The binder, a nanobody, covered a set of strands on a VCBS repeat-containing protein from Chitinophaga, together with nearby loops and a helical stretch close to the C-terminus. This surface mixed acidic side chains with aromatic and small hydrophobic ones.

Target sequence: MASFVLSSAAMAQTVITVNNASARYNAKITAKCESAHFHGEAKIQLLEKERNRAVQTFSSKDFIVQLDSNWKEGDKKAGIADNQQPLVFDDFNFDGEEDVAIRNGNNGSYGGPSYDVYVYNTAKKAFVADKMLTRLASENLGMFETDRFRKQLTVHQKSGCCWHSTITYGLQPGRGLTKVAEVVEEADAGGDMVTVTTSQLVNGKMKKSVQRYKAQEYYKEKEAH

Starting nanobody: QVQLQESGGGSVQAGGSLTLSCAASGYTLFIIYMGWFRQAPGKENEGVAAIDPITSGTTYADSVKGRFTISRDNAKDTVYLRMNSLKPEDTAIYYCASRHPLIYRGRTTDYWGQGTQVTVSS

Folding the sequences together gives this model.
């Protein structure tokens, strides 16, 4: 009797290659892929393009990515489908060094994508997990937006149909990234009016202004989307 | 929609001056900033100058600091870039840009002008 009770196919791993993950890096993700829509534990290795040298390996408990349409179960190599950002590179703390955010689940607002954020530490020559940036990338509507030129991060939130906010973080001496602006948009219960509350840091103090608009006029300018 | 129209580009010799202008029209509520970006042949797009329309705070690239000045005319929704002591390496297409929150869509969006050429000869 042949002993086929144990399947060794469950031990097979797929190497998912992300070429040009950033200007400086390629990435290889190792995971056990059973379908082209992967979600689960993965190891993410960054490689410098110049020497193809491994820089660092990260772990994600819930890496999420759609594999290339050419991938079939059992293939040991894969690419990723277009229009995804399982890895996000930018200078998130504005120190001139590229940082990385790695997809980790759908823990964001309304089940949106969430990320673990790592900043490059020049003294340690390694990427180091950043709790504040990870919180921003995991507790809002998706990944924060980065403005490298103005050195600001922007997060978006909503609550129900009718309350939305945008918070901007900027560098403050001695405190790192802190809130420097907030815009809150709130429609009234009848849907006729929108109250927009703007808070901005001016000379060390948050200055608040409140304006009200008719909803029909306010939302007319947003119809391009 | 926001539409941005640049003007004021042209050719000058090194050491010369130019002033660019950018007029915004259409939906101009909640501008996060207005500013200028440039792209030289074979190079990446880079930020040059930006102004916060509420605080009047400005940002400059290190390569232009002290030589370029951004300003805004609140009455006209127009932003200016005065460029002094121009160098050949300032040669580029200059784009006006504005950033706006799309709060109801949970993101920001940028609007871009079509660009104006600045050429600085030795």
């Amino acid at each position: 009797m042949a002993s086929f009770v144990l399947s060794s196919a469950a031990m097979a791993q797929t190497v998912i290659t992300v070429n040009n993950a950033s200007a400086r890096y390629n990435a290889k993700i190792t995971a056990k892929c059973e379908s082209a829509h992967f979600h689960g534990e993965a190891k993410i290795q960054l490689l410098e393009k110049e020497r193809n040298r491994a820089v660092q390996t990260f772990s994600s408990k819930d890496f999420i990515v759609q594999l290339d349409s050419n991938w079939k179960e059992g293939d040991k190599k894969a690419g990723i489908a277009d229009n995804q950002q399982p890895l996000v590179f930018d200078d998130f703390n504005f120190d001139g060094e590229e940082d990385v955010a790695i997809r980790n689940g759908n823990n964001g607002s309304y089940g949106g994508p969430s990320y673990d954020v790592y900043v490059y530490n020049t003294a340690k020559k390694a990427f180091v997990a950043d709790k504040m940036l990870t919180r921003l990338a995991s507790e809002n509507l998706g990944m924060f937006e980065t403005d490298r030129f103005r050195k600001q991060l922007t997060v978006h939130q909503k609550s129900g149909c009718c309350w939305h906010s945008t918070i901007t973080y900027g560098l403050q001496p001695g405190r790192g990234l802190t809130k420097v602006a907030e815009v809150v948009e709130e429609a009234d219960a009848g849907g006729d009016m929108v109250t927009v509350t703007t808070s901005q840091l001016v000379n060390g103090k948050m200055k608040k202004s409140v304006q009200r608009y008719k909803a029909q006029e306010y939302y007319k300018e947003k119809e391009a989307h | 929609q926001v539409q941005l129209q640049e003007s004021g580009g042209g050719s000058v010799q090194a050491g010369g001056s130019l002033t660019l202008s950018c007029a915004a029209s259409g939906y101009t509520l909640f501008i996060i900033y207005m500013g200028w970006f440039r792209q030289a042949p074979g190079k990446e797009n880079e930020g040059v100058a930006a102004i916060d329309p509420i605080t009047s705070g400005t940002t400059y690239a290190d390569s232009v600091k002290g030589r370029f000045t951004i300003s805004r005319d609140n009455a006209k929704d127009t932003v200016y870039l005065r460029m002094n002591s121009l160098k050949p390496e300032d040669t580029a297409i200059y784009y006006c840009a504005s950033r706006h929150p799309l709060i109801y869509r949970g993101r920001t969006t940028d609007y871009w002008g079509q660009g104006t050429q600045v050429t600085v000869s030795s």

Numbering ran sequentially along each chain, without an antibody scheme. At the start, the binder's CDR1 reached target Y213 and Y218, CDR2 lay against F149, R150 and Q200, and CDR3 met the strands carrying E145, H164 and E185. Each design was built on the best so far, called the template. All structures and binding effects here were predicted by a model, and none was measured.

## Design 1: H100K+L102I

In CDR3, H100 had no lasting contact with the target, while L102 rested on target H225. As I read the prediction, H100K+L102I was a gain for binding, and it became the template.

K100 formed a salt bridge with target E221, I102 grazed the same residue, and binder Y104 gained contact with target H164. The new charge pair was the likeliest cause, although neither mutation was tested alone.

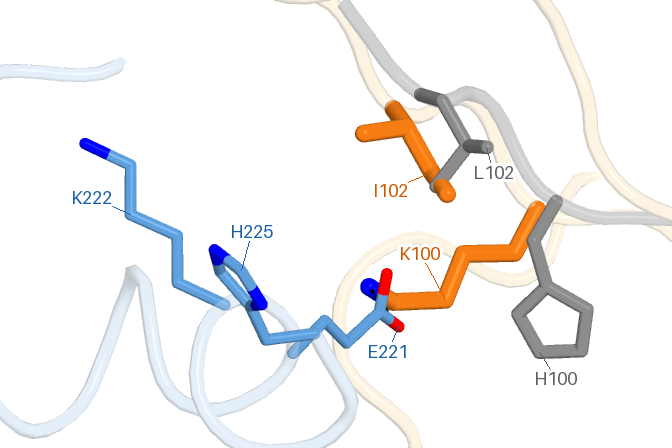
H100K+L102I is shown with old side chains in gray, new ones in orange, and target E221, K222 and H225 in blue. Dashes in these pictures mark polar contacts in a single prediction; only those that persist from model to model count as bonds in the text.

## Design 2: D52S+I102E

D52 in CDR2 now only brushed target R150 and Q200, as I102 did E221. Predicted binding of the D52S+I102E variant was far weaker than that of the template, which was retained.

The binder could not be placed reliably. Possibly it missed a negative charge near R150, or the added one was repelled by E221.

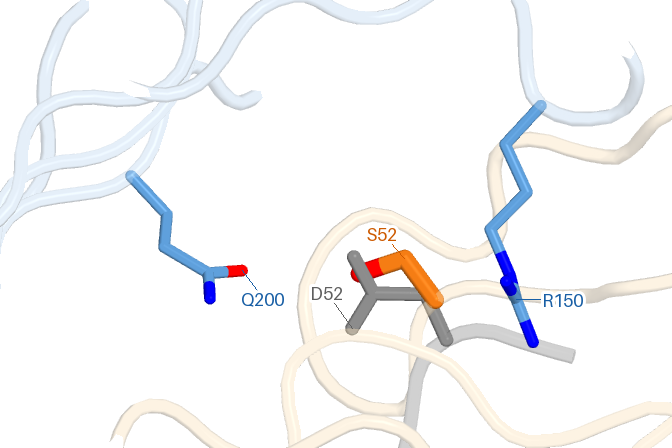
D52S is shown beside target R150 and Q200.

## Design 3: Y27H+I103E

Y27 in CDR1 hydrogen-bonded to the backbone of target Y218, and I103 in CDR3 lay against target H164, S165, V183 and E185. Y27H+I103E was predicted to weaken binding greatly and was dropped.

No trustworthy pose emerged. A carboxylate would probably sit poorly between hydrophobic V183 and acidic E185, and the shorter histidine may have missed the tyrosine's hydrogen bond.

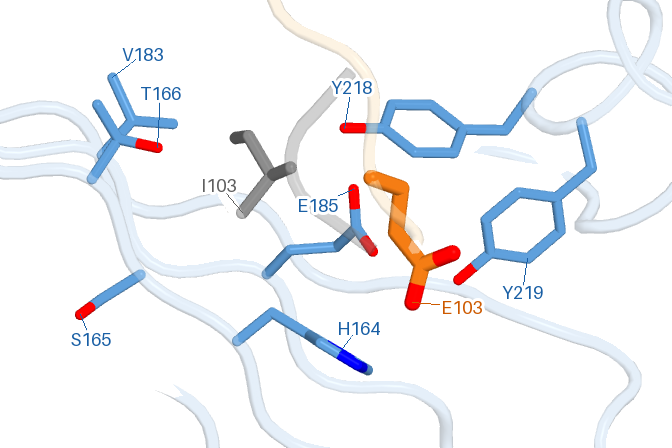
I103E is laid onto the template's pose, near target H164, S165, V183 and E185.

## Design 4: P101I

P101 in CDR3 only skimmed target T166. When introduced into this binder, P101I improved modelled binding, and it was carried forward.

Isoleucine settled against T166, and binder Y104 gained packing with target E185 and Y218. The branched side chain probably filled space over the strand, while removing proline may have let the loop adjust.

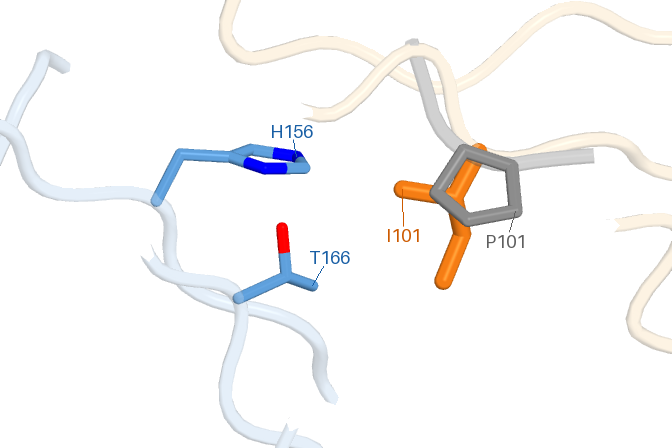
P101I is shown with target H156 and T166.

## Design 5: G106T+Y111G

Both CDR3 residues made marginal contacts, G106 with target H156 and Y111 with target E221. To my eye, the prediction made G106T+Y111G a loss for binding, so the template stood.

T106 did pack against target L141 and H156, while G111 had no stable contact. The added packing may have been outweighed by losing glycine's flexibility or the tyrosine's support of the loop.

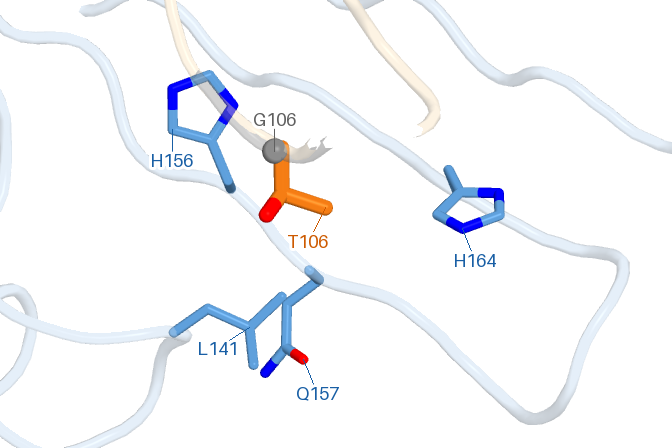
G106T is shown with target L141, H156, Q157 and H164.

## Design 6: R99T+T108Y

In CDR3, R99 lightly touched target T146 and D147, while T108 held target E145 through packing and through backbone and side-chain hydrogen bonds. For R99T+T108Y, computed binding fell far below the template's, and the pair was discarded.

The model found no convincing placement. Tyrosine was plausibly too large to reproduce threonine's fit at E145, though removing a positive charge near D147 could also have mattered.

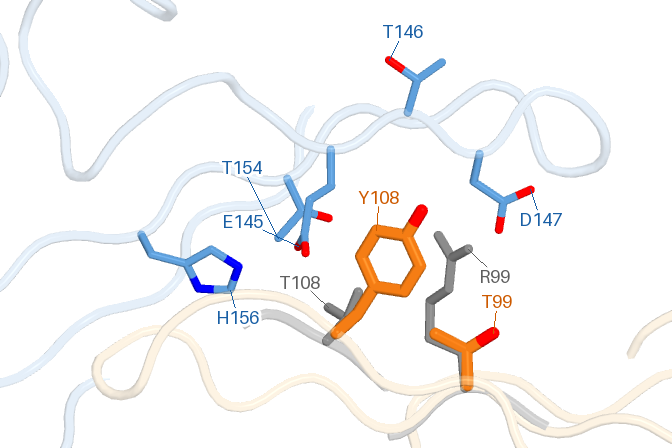
R99T+T108Y is laid onto the template's pose, near target E145, T146 and D147.

## Design 7: R99K

Here R99, at the edge of target T146 and D147, was changed alone. R99K was predicted to leave binding about the same and was not adopted.

Lysine still grazed D147, and binder Y104 lost its packing with target Y218. Another long, positive side chain apparently served about as well.

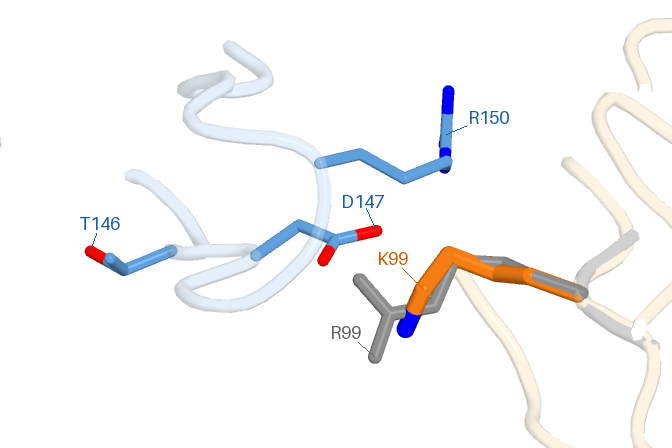
R99K is shown with target T146, D147 and R150.

## Design 8: F30L+I103P

F30 in CDR1 lay on target V196 and Y218, and I103 on target H164, V183 and E185. Once introduced, F30L+I103P improved predicted binding and entered the template.

L30 kept only Y218, while P103 met target Y218 and E221. Binder I101 now reached V183, and R99 hydrogen-bonded to the backbone of target T146. Proline may have set CDR3 in a better-fitting shape, but its effect could not be separated from the leucine's.

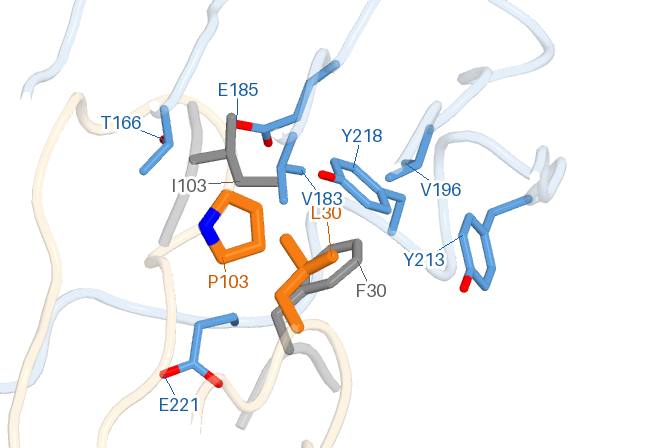
F30L+I103P is shown with target V183, E185, V196, Y218 and E221.

## Design 9: I101F+Y104D

I101 rested on target T166 and V183. Y104, also in CDR3, made backbone hydrogen bonds to target H164 and E185, packed against both and Y219, and bonded to the backbone of A187. I read I101F+Y104D as a large predicted loss for binding, and the template was unchanged.

F101 traded V183 for target H156, and D104 kept only glancing contacts. Binder R107 lost its salt bridge to target E223, although R99 gained one to target D147. Repulsion between aspartate and E185, or the phenylalanine's bulk, may have displaced the loop.

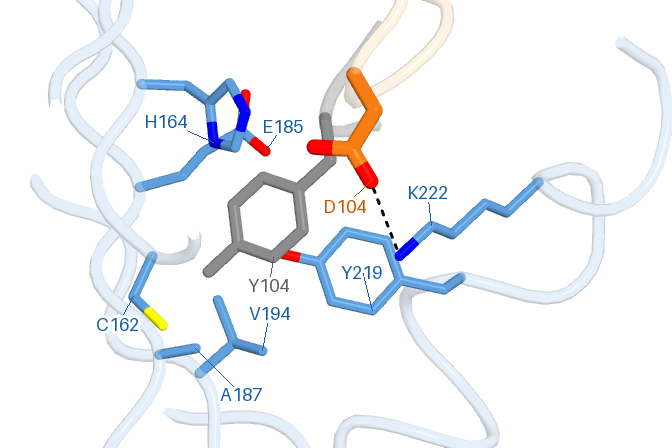
Y104D is shown with target H164, E185, A187, Y219 and K222.

## Design 10: I101G

This mutation removed the side chain covering target T166 and V183. The I101G variant was expected to bind far more weakly than the template and was rejected.

No dependable pose was found. Glycine presumably gave up hydrophobic packing and loosened the loop, consistent with the earlier benefit of isoleucine over proline.

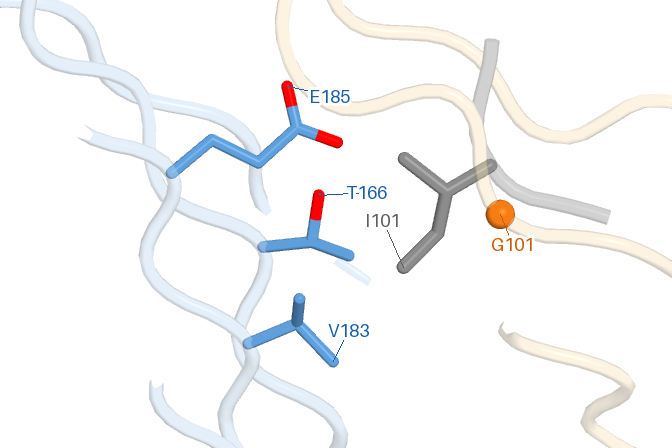
I101G is shown with target T166, V183 and E185.

## Design 11: Y104G

This mutation removed the ring lying against target H164, E185 and Y219. In the calculations, Y104G strengthened binding, and it became the template.

G104 kept the backbone hydrogen bonds to H164 and E185, while the side-chain contacts and the bond from binder R99 to target T146 disappeared. Contacts alone did not explain the gain. Perhaps glycine let the backbone make its bonds with less strain.

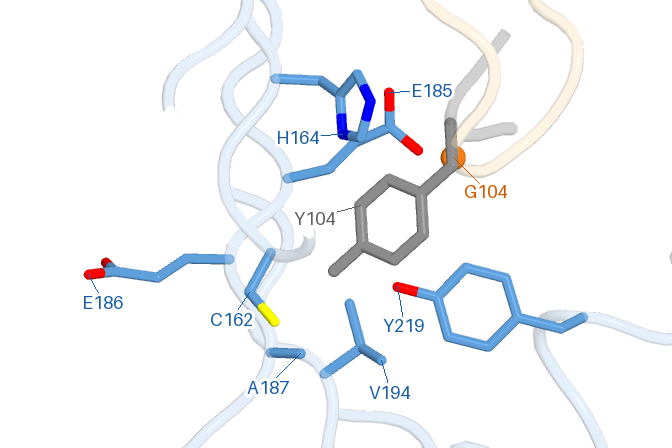
Y104G is shown with target H164, E185, A187 and Y219.

## Design 12: R99K

In the updated template, R99 again just brushed target T146 and D147. Placed in this binder, R99K had little effect on modelled binding, and arginine stayed.

Lysine made no persistent contact, suggesting that the arginine's direct contacts contributed little.

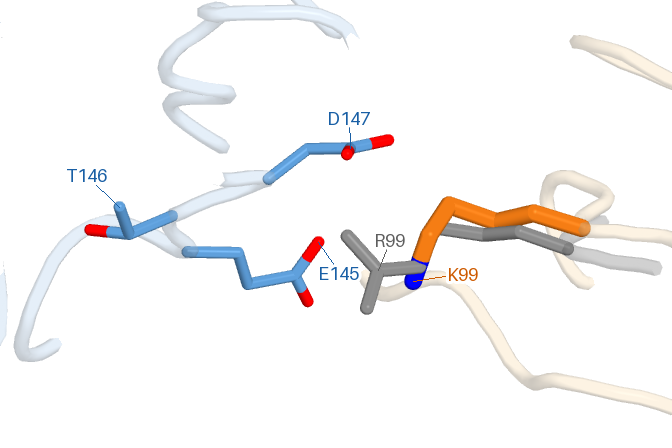
R99K is shown with target E145, T146 and D147.

## Design 13: D52Y+R105H

D52 sat at the fringe of target R150 and Q200, and R105 in CDR3 grazed target H164. As I saw it, D52Y+R105H was a large loss in computed binding, and it was set aside.

Y52 packed against Q200 and the H105 backbone bonded to target E185, but the pose shifted. Despite new contacts with target R150 and Y213, binder Y27 lost its hydrogen bond to Y218, L29 its packing there, and A50 its packing with target F149. The local gains apparently cost the wider fit.

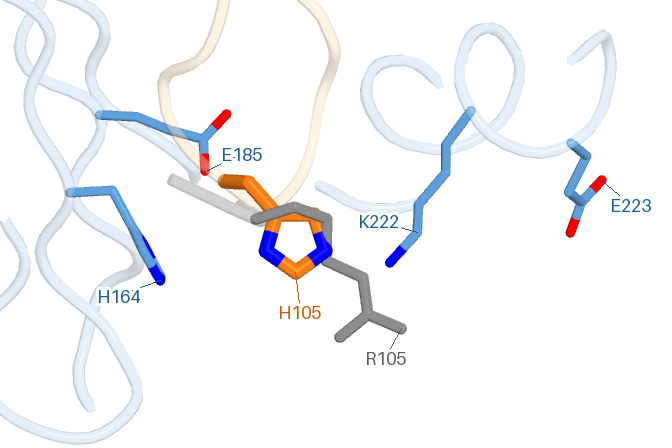
R105H is shown with target H164, E185, K222 and E223.

## Design 14: G104P

G104 bonded through its backbone to target H164 and E185. Predicted binding of the G104P variant was far weaker than the template's, so glycine remained.

Proline kept the H164 bond and packed against H164 and target Y219, but lost the E185 bond. Its lack of an amide hydrogen and its restricted backbone were the likely reasons.

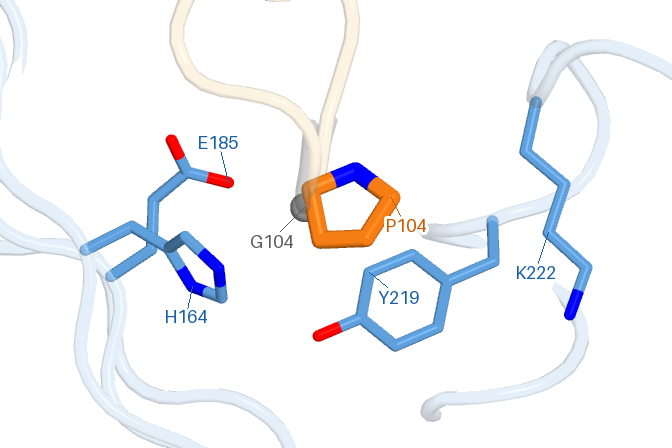
G104P is shown with target H164, E185, Y219 and K222.

## The resulting binder

Design 11 was the best overall, carrying F30L+H100K+P101I+L102I+I103P+Y104G. It was predicted to bind far better than the start, with a confidently modelled interface.

Final sequence: QVQLQESGGGSVQAGGSLTLSCAASGYTLLIIYMGWFRQAPGKENEGVAAIDPITSGTTYADSVKGRFTISRDNAKDTVYLRMNSLKPEDTAIYYCASRKIIPGRGRTTDYWGQGTQVTVSS

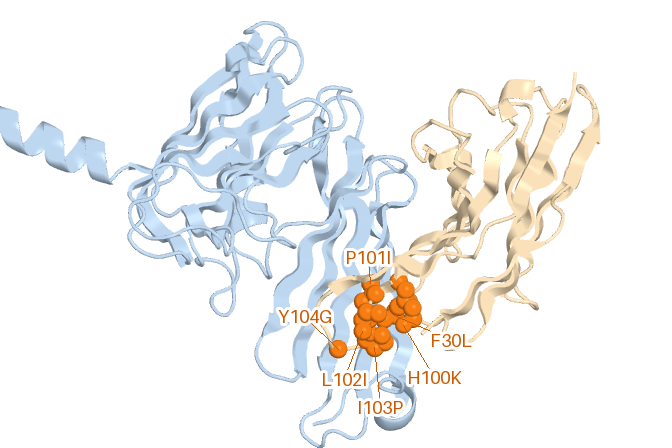
The whole complex is shown with the target in pale blue, the binder in pale orange and the mutated side chains as orange spheres.

The predictions favored a CDR3 with a branched hydrophobic residue at 101 over target T166 and V183, and glycine at 104 bonding through its backbone to target H164 and E185. Paired mutations also supported, less directly, lysine at 100 facing target E221, proline at 103 against target Y218, and threonine at 108 on target E145. Position 99 accepted either arginine or lysine. Around this loop, binder Y27, L29 and L30 supplied aromatic and aliphatic packing against target Y218, while CDR2 covered target F149, R150 and Q200.

The predictions disfavored glycine at 101 and proline at 104. Designs that put an acid at 102, 103 or 104, near target E185 and E221, or that replaced binder D52, also fared badly, though each carried a second mutation. Overall, the predictions rewarded a well-fitting loop with its backbone hydrogen bonds intact more than added side-chain bulk.